# Mutating a minibinder against an HNH nuclease domain protein

The target is an HNH nuclease domain-containing protein from a marine sediment metagenome.

Target sequence: MARKLKTIRKNCDKLYREIITVRDEGRCQWCQKNTGQAVHHIIPRSKSAVLFHDLLNLILLCTPCHFKYHKDEAAGIYWFETTFSARWEYLHYPICDEWGKKLPRRNIIKSSWKKSDYEEIELSLKEKLAELKG

Starting binder sequence: MDKYPREILLEFIEFQKNNEYSEEQDSKLARLFQLLRDFAFEFDEDEIYEIFDEVVHMSPKEGFKYLREEGKVEKLERIVKEN

The predicted pose of the binder on its target:
């Protein structure tokens, strides 16, 4: 029996949280002092569904810094843009959408999301995690 | 327990109980829904994750209505009280 979409999405969440925790060495990337507790989306889903599972859109923060980013988004963006400038440029780098129109990556619209799209994301995340655990 | 996630959820519950939906709150609601979903793993409670995973796929208006009309605010209150 095929798995439900909600189950697949939850598994994707667990996978990217594990990947980002390993990548970011378990440490809050903003304060560099506290243990990382949450995986934060730089570009939220409401702004880009395409970037929701993109590992370069994800960053490990402690709870205080995660809250600070959400309370003062301008300060969070300034910190990220100045500290991770290459990743910020990647999020804004023009690529083609499904119809060949060039848009900043954060503005790309995917016209539909099927269960198979999330299954592909899940597989990609599993492969990435396997690479990290070597 | 870290007081930031619990405090944020309690503030949201009170906001939902005491306010009607307003379009000028859309940006705040969108950010808050995303924040609470991101915090859900810190609660170690599957129901909180499931509620906000559903909501982040809705417009802020639809999410606000869903939480109120589907009994989710009361469920969140119970979960917070029990933890």

All structures here are computed, so every effect on binding is a prediction, not a measurement.

## A30→V/E42→A

Problem: Is the A30→V/E42→A variant predicted to bind more strongly than the starting design, or more weakly?

Solution: More weakly. Both mutations lie in the binder's helix 2. Neither the starting design nor the variant can be placed reliably on the target, so contacts cannot explain the result. The starting design stays.

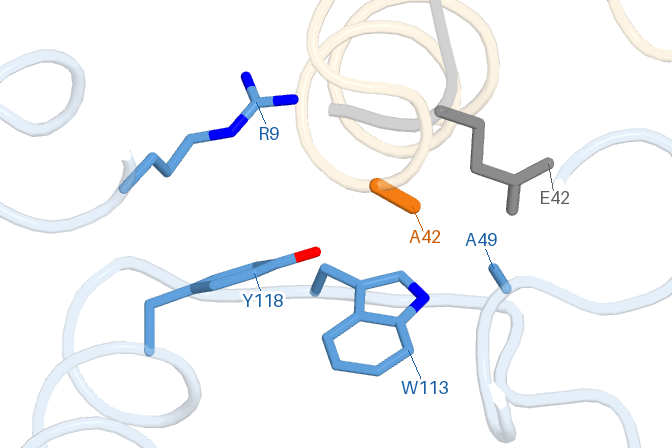
E42→A near target R9, A49, W113 and Y118, with the old binder laid onto the new pose, the old side chain gray, the new one orange and target residues blue. Throughout, dashed lines are the polar contacts of just the one model drawn; the text follows the consensus of the predictions, so the two can differ.

## R31→G/H57→R

Problem: Should R31→G/H57→R be considered a predicted gain-of-binding variant?

Solution: Yes, it gains binding in the model, and a credible pose emerges. Binder G31, in helix 2, grazes target H70. Binder R57, in helix 3, hydrogen-bonds to target Y118 and lies against R9 and R45 despite sharing their positive charge. Removing the long R31 side chain may let helix 2 approach, but either mutation could be responsible. Both carry forward.

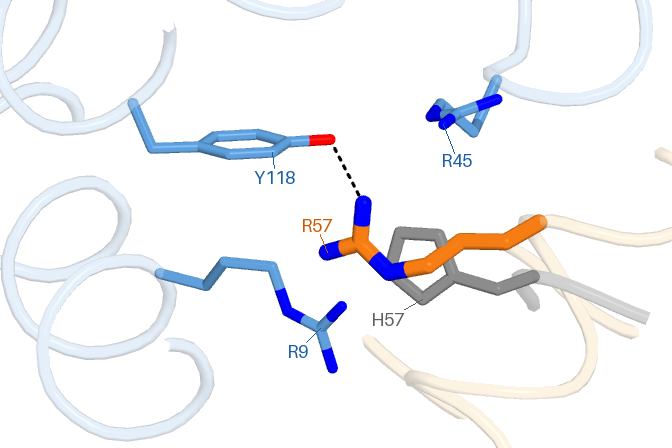
H57→R with target R9, R45 and Y118.

## L35→F/D38→M

Problem: Predict the direction in which L35→F/D38→M shifts affinity for the target.

Solution: Downward; predicted affinity drops. In the best design so far, binder L35 rests against target H66 and H70, and binder D38 against H66. With both helix 2 side chains enlarged, the pose becomes uncertain. Crowding near the histidines is a plausible cause, and the pair is dropped.

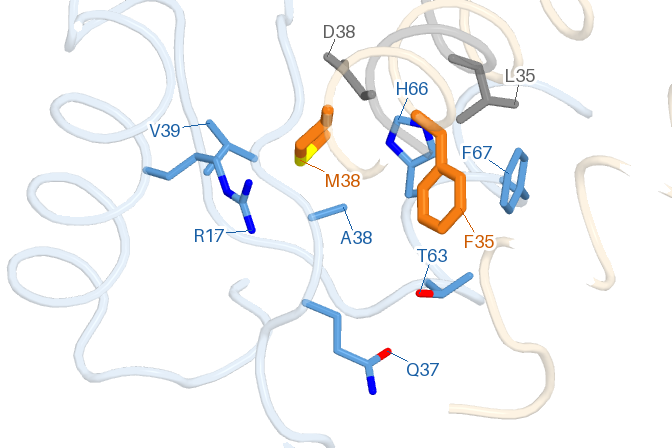
L35→F/D38→M near target V39, T63, H66 and F67.

## I8→V/M58→G

Problem: Is I8→V/M58→G predicted to be favourable or unfavourable for binding?

Solution: Unfavourable. Binder I8, in helix 1, leans on target F67, while the binder's loop residue M58 only brushes target S46. The variant has no dependable pose. Valine may offer F67 too little nonpolar surface, or glycine may loosen the loop. Neither mutation is kept.

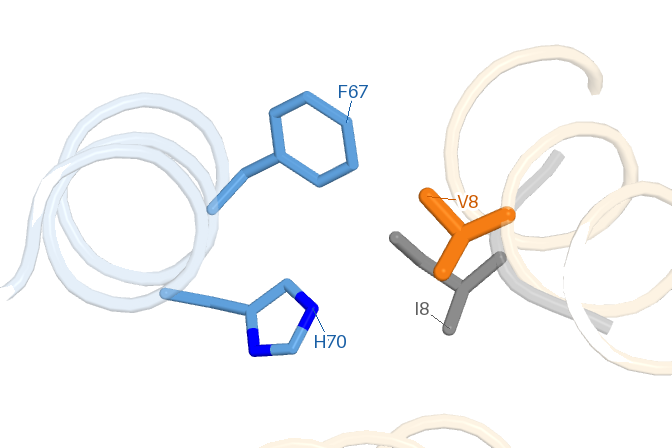
I8→V near target F67 and H70, with the variant laid onto the earlier design's pose.

## Q34→D/L35→D

Problem: Could Q34→D/L35→D cost the binder some of its modelled grip on the target?

Solution: No, the predicted grip tightens. In helix 2, binder D34 gives up glutamine's contacts with target H41, but still touches P44 and hydrogen-bonds to the R45 backbone. Binder D35 adds a hydrogen bond to target H70, which leucine's side chain cannot make. Elsewhere, binder I8 reaches H70, while binder D38 and F39 lose packing against target H66 and T63, respectively.

Aspartates plausibly suit this surface of histidines and basic residues. Both carry forward.

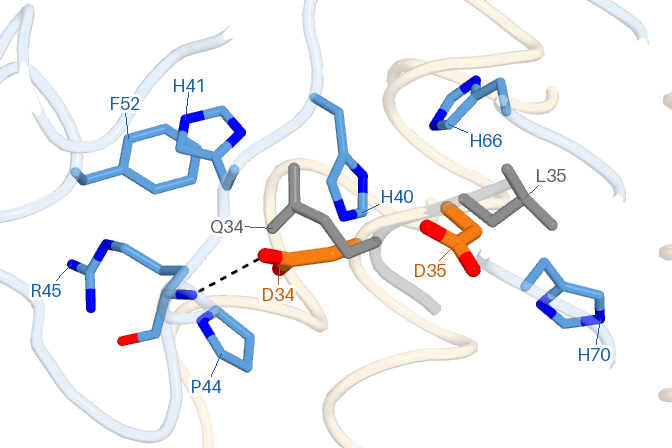
Q34→D/L35→D with target H41, P44, R45, H66 and H70.

## E7→Y

Problem: True or false: relative to the best design so far, E7→Y is predicted to favor binding.

Solution: False; predicted binding is about the same. In helix 1, tyrosine keeps the contact with target F67 but gives up glutamate's salt bridge to K71. Binder D38 gains a hydrogen bond to target H41, and binder R57 moves off target R45. The salt bridge appears dispensable or compensated. E7 stays.

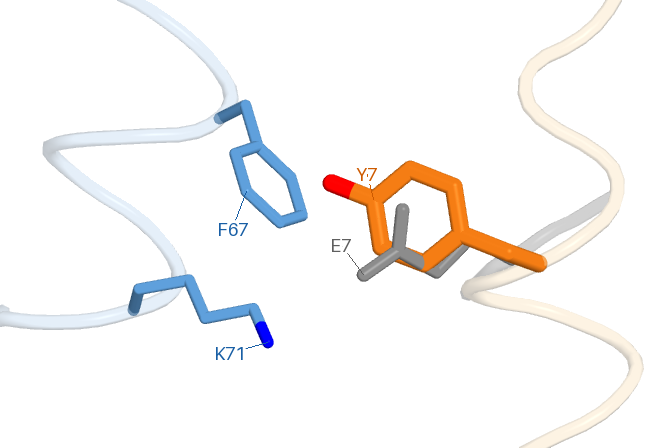
E7→Y with target F67 and K71.

## V56→E

Problem: Which better describes V56→E in the model: a stronger binder than the best design so far, or a weaker one?

Solution: A weaker one. Binder V56, in helix 3, rests against target R45. Glutamate looks attractive, forming salt bridges to target R9 and R45, a backbone hydrogen bond to R45 and a contact with F52. However, binder E54 loses its salt bridges to target K6 and R9, and binder D34 leaves target P44.

The new charge pairs may merely displace old ones, while putting a carboxylate beside an aromatic ring. V56 stays.

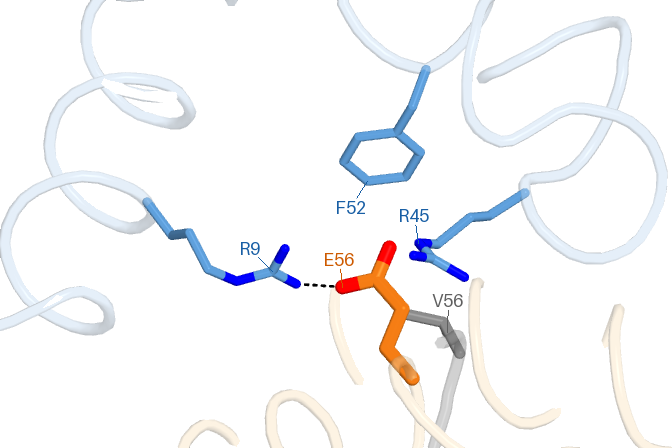
V56→E with target R9, R45 and F52.

## A30→Y/F41→L

Problem: Does A30→Y/F41→L count as a predicted gain-of-binding variant?

Solution: No, it is expected to lose binding. In helix 2, binder A30 skims target P44 and S46, and the larger tyrosine skims only S46. Binder F41 lies against target K14 and R17, whereas leucine meets D13 and R17. The binder's Y4, E7 and E11 also lose contacts with target T63, F67 and K71, respectively.

A flat ring may suit long basic side chains better than leucine does, though Y30 could also be responsible. The pair is dropped.

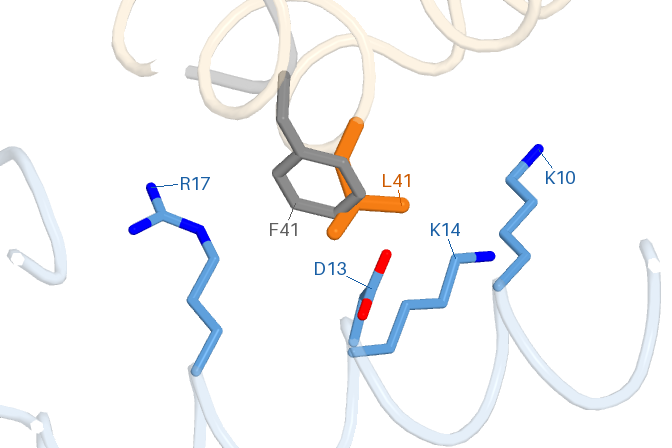
F41→L with target K10, D13, K14 and R17.

## V56→I

Problem: In which direction would you predict V56→I shifts affinity?

Solution: Upward; predicted affinity rises. With one more carbon, binder I56 keeps target R45 and also reaches F52. Binder F39 regains target T63, although binder D35 loses target H70 and binder E42 loses target A38.

Glutamate also reached F52 yet fared worse, which suggests that this spot prefers nonpolar contact with the ring and the arginine's stem. I56 carries forward.

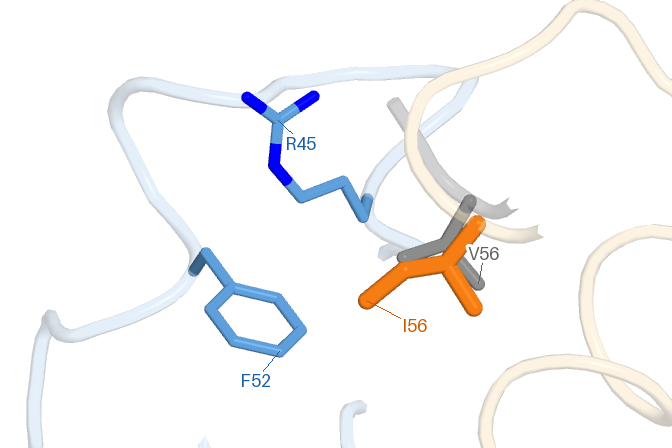
V56→I with target R45 and F52.

## S27→D/E42→Q

Problem: State whether the model finds S27→D/E42→Q favourable or unfavourable for binding.

Solution: Favourable. In helix 2, binder S27 hydrogen-bonds to target K47 and E73, and aspartate replaces those bonds with a salt bridge to K47. Binder Q42 gives up glutamate's salt bridge to target R17, stays against Q37 and hydrogen-bonds to T63. Binder D35 shifts from target H66 to H70, and binder F39 leaves T63.

Pairing with K47 may help, as may a neutral amide at binder position 42, but their effects cannot be separated. Both carry forward.

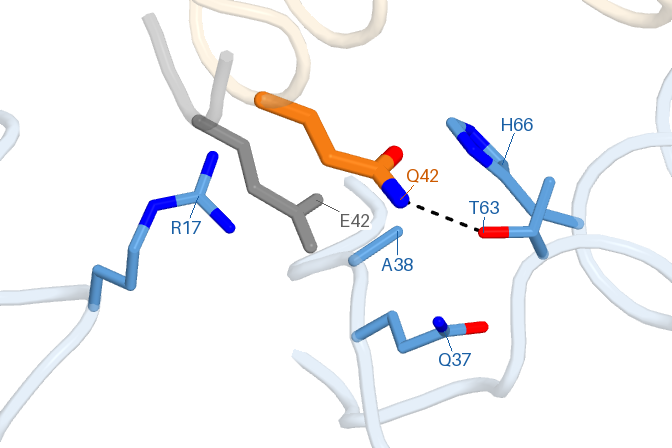
E42→Q with target R17, Q37 and T63.

## A30→G/P60→A

Problem: Could A30→G/P60→A cost the binder some of its predicted grip?

Solution: Yes, the modelled grip loosens greatly. Binder A30 now nestles against target P44 and K47, and binder P60, in helix 4, against target S46. The smaller replacements make only glancing contact. Binder D26 gains a salt bridge to K47 and binder D35 swaps target H70 for H40 and H66, while binder Q42 loses its bond to target T63.

Both mutations remove nonpolar surface and add backbone freedom, which probably explains the loss. Neither is kept.

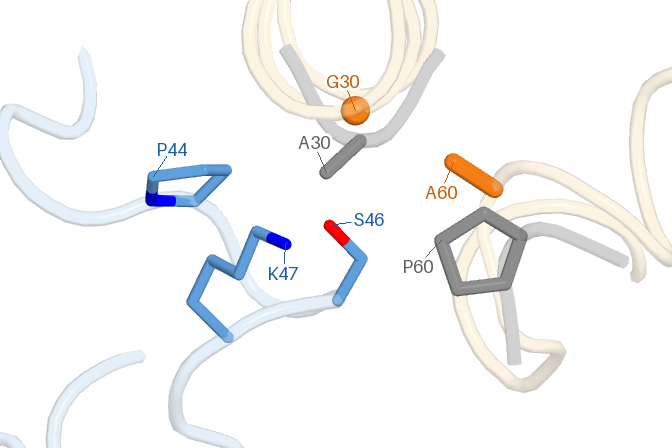
A30→G/P60→A with target P44, S46 and K47.

## D38→A

Problem: True or false: compared with the best design so far, D38→A would favor binding in the model.

Solution: True. Binder D38, in helix 2, hovers near target Y16, R17, V39, H41 and H66 without engaging them firmly. Alanine lightly touches target A38 and V39. Binder P5 replaces Y4 against target T63, and binder D26 pairs with target K47. Against this, Y4 also leaves target F67, binder D35 loses its bond to target H70, and binder D27 nears the like-charged target E73.

Alanine probably spares the cost of burying a poorly paired charge, and it favors a helix. It carries forward.

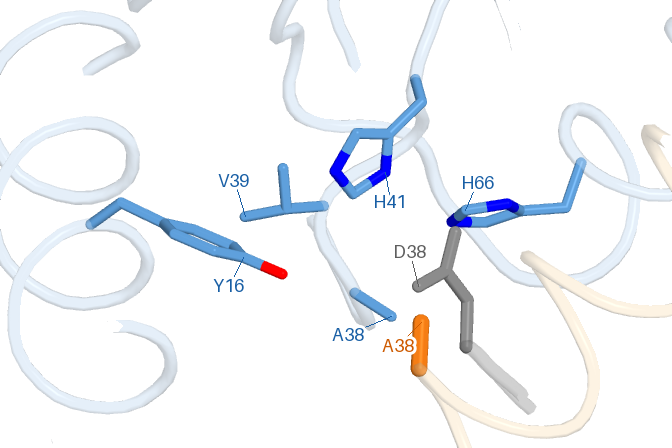
D38→A with target Y16, A38, V39, H41 and H66.

## D34→P/R37→H

Problem: Is D34→P/R37→H predicted to be a stronger binder than the best design so far, or a weaker one?

Solution: A weaker one. Binder P34 loses aspartate's hydrogen bond to the target R45 backbone and only grazes P44. Binder H37 hydrogen-bonds to target R17 but gives up arginine's salt bridge to D13 and its contact with F52. Proline may also distort helix 2. New contacts from binder D2 and Y4 to target T63 apparently do not compensate, and the pair is dropped.

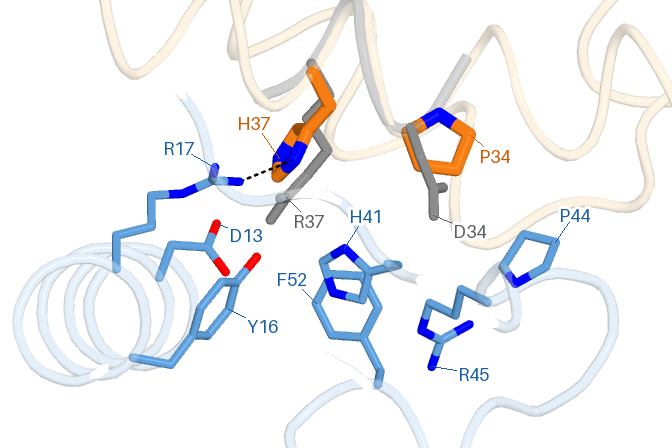
D34→P/R37→H with target D13, R17, P44, R45 and F52.

## D34→Q

Problem: Should D34→Q be considered a gain-of-binding variant in the model?

Solution: No, it loses predicted binding. Restoring the binder's original glutamine keeps the contact with target P44 and the bond to the R45 backbone, and even adds contact with H41. The contacts therefore do not explain the loss. Aspartate's negative charge may better suit the neighborhood of R45. This reversal isolates a benefit of D34, which stays.

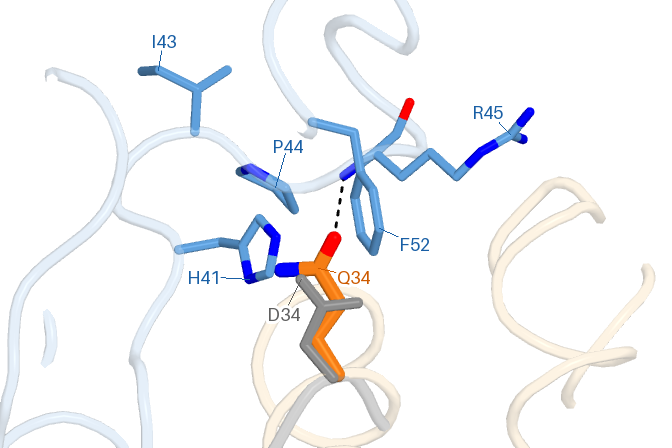
D34→Q with target H41, P44 and R45.

## A38→Y/M58→L

Problem: Predict which way A38→Y/M58→L moves affinity for the target.

Solution: Downward; predicted affinity drops sharply. Binder Y38 presses against target Y16, R17, A38 and V39, while binder L58, like methionine, just brushes target S46. Binder F39 loses target T63, and binder Q42 loses target Q37.

The ring may wedge helix 2 away from the target. That would fit the earlier results with methionine and alanine at binder position 38, although L58 may contribute. Neither mutation is kept.

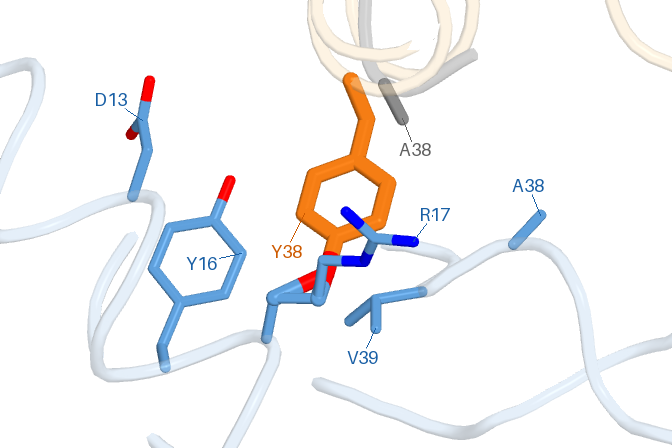
A38→Y with target Y16, R17, A38 and V39.

## R37→Y/F41→Q

Problem: Is R37→Y/F41→Q expected to be favourable or unfavourable for binding?

Solution: Strongly unfavourable. Binder Y37 keeps target F52 but reduces the salt bridge with D13 to a hydrogen bond. Binder F41 spreads across target K10, D13, K14 and R17, whereas glutamine only skims D13 and R17. Binder D26 and D27 also lose their salt bridges to target K47, though binder Y4 and D35 gain contacts.

Losing a charge pair and a broad aromatic contact together probably accounts for the large drop. R37 and F41 stay.

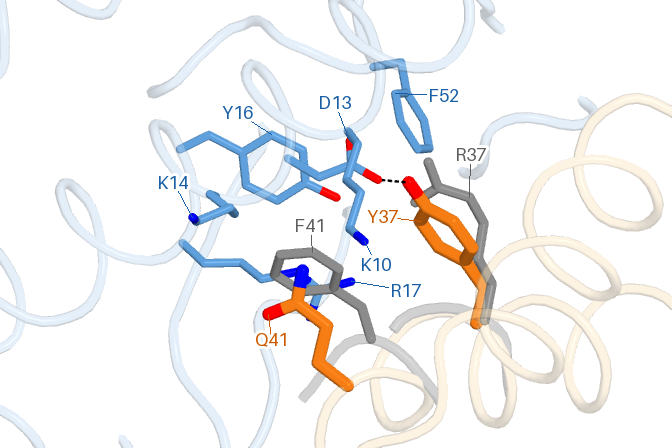
R37→Y/F41→Q with target K10, D13, K14, R17 and F52.

## L32→S

Problem: Might L32→S cost the binder some of its modelled grip?

Solution: No, the predicted grip stays about as before. In helix 2, binder L32 rests against target H70, which serine scarcely reaches. Binder D35 bonds to H70 instead and binder I8 meets target K71, while binder P5 and D26 lose target T63 and K47, respectively. These exchanges may roughly cancel. L32 stays.

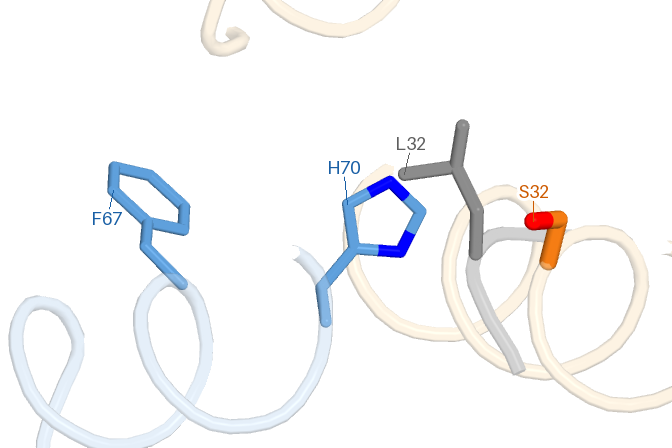
L32→S with target F67 and H70.

## The best design

The best design overall carries S27→D/R31→G/Q34→D/L35→D/D38→A/E42→Q/V56→I/H57→R. It is predicted to bind far better than the start, with a confidently modelled interface.

Final binder sequence: MDKYPREILLEFIEFQKNNEYSEEQDDKLAGLFDDLRAFAFQFDEDEIYEIFDEVIRMSPKEGFKYLREEGKVEKLERIVKEN

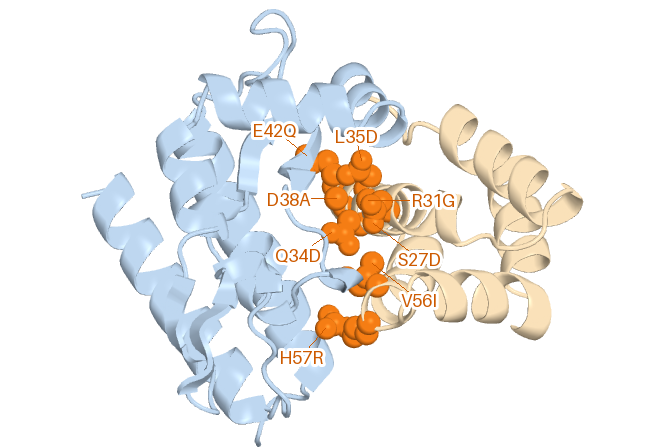
The whole final complex, with the target pale blue, the binder pale orange and side chains that differ from the start as orange spheres.

## What this target wants from a binder

The predictions favor an interface carried by the binder's helices 2 and 3, with acidic side chains facing a largely basic target. Binder D26 and D27 pair with target K47, and binder D46, E50 and D53 with target K10, K6 and R9, respectively. Binder D34 bonds to the target R45 backbone, and binder D35 to target H40 and H66. The target's acidic D13 takes an arginine at binder position 37.

Between these polar contacts, the models favor well-fitted nonpolar side chains: binder I56 against target R45 and F52, F41 across target K10, K14 and R17, I8 and F39 at target F67, and A30 and P60 at target P44 and S46, respectively. Binder position 38 does best small and uncharged.

The strongest evidence is for binder D34, A38 and I56, each isolated by a single mutation, while positions 7 and 32 tolerate the replacements tried. The predictions disfavor glutamate at binder position 56 and glutamine at 34. Less certainly, because the mutations came in pairs, they disfavor bulk at 38, proline at 34, trimming 8, 30 or 60, and replacing R37 or F41.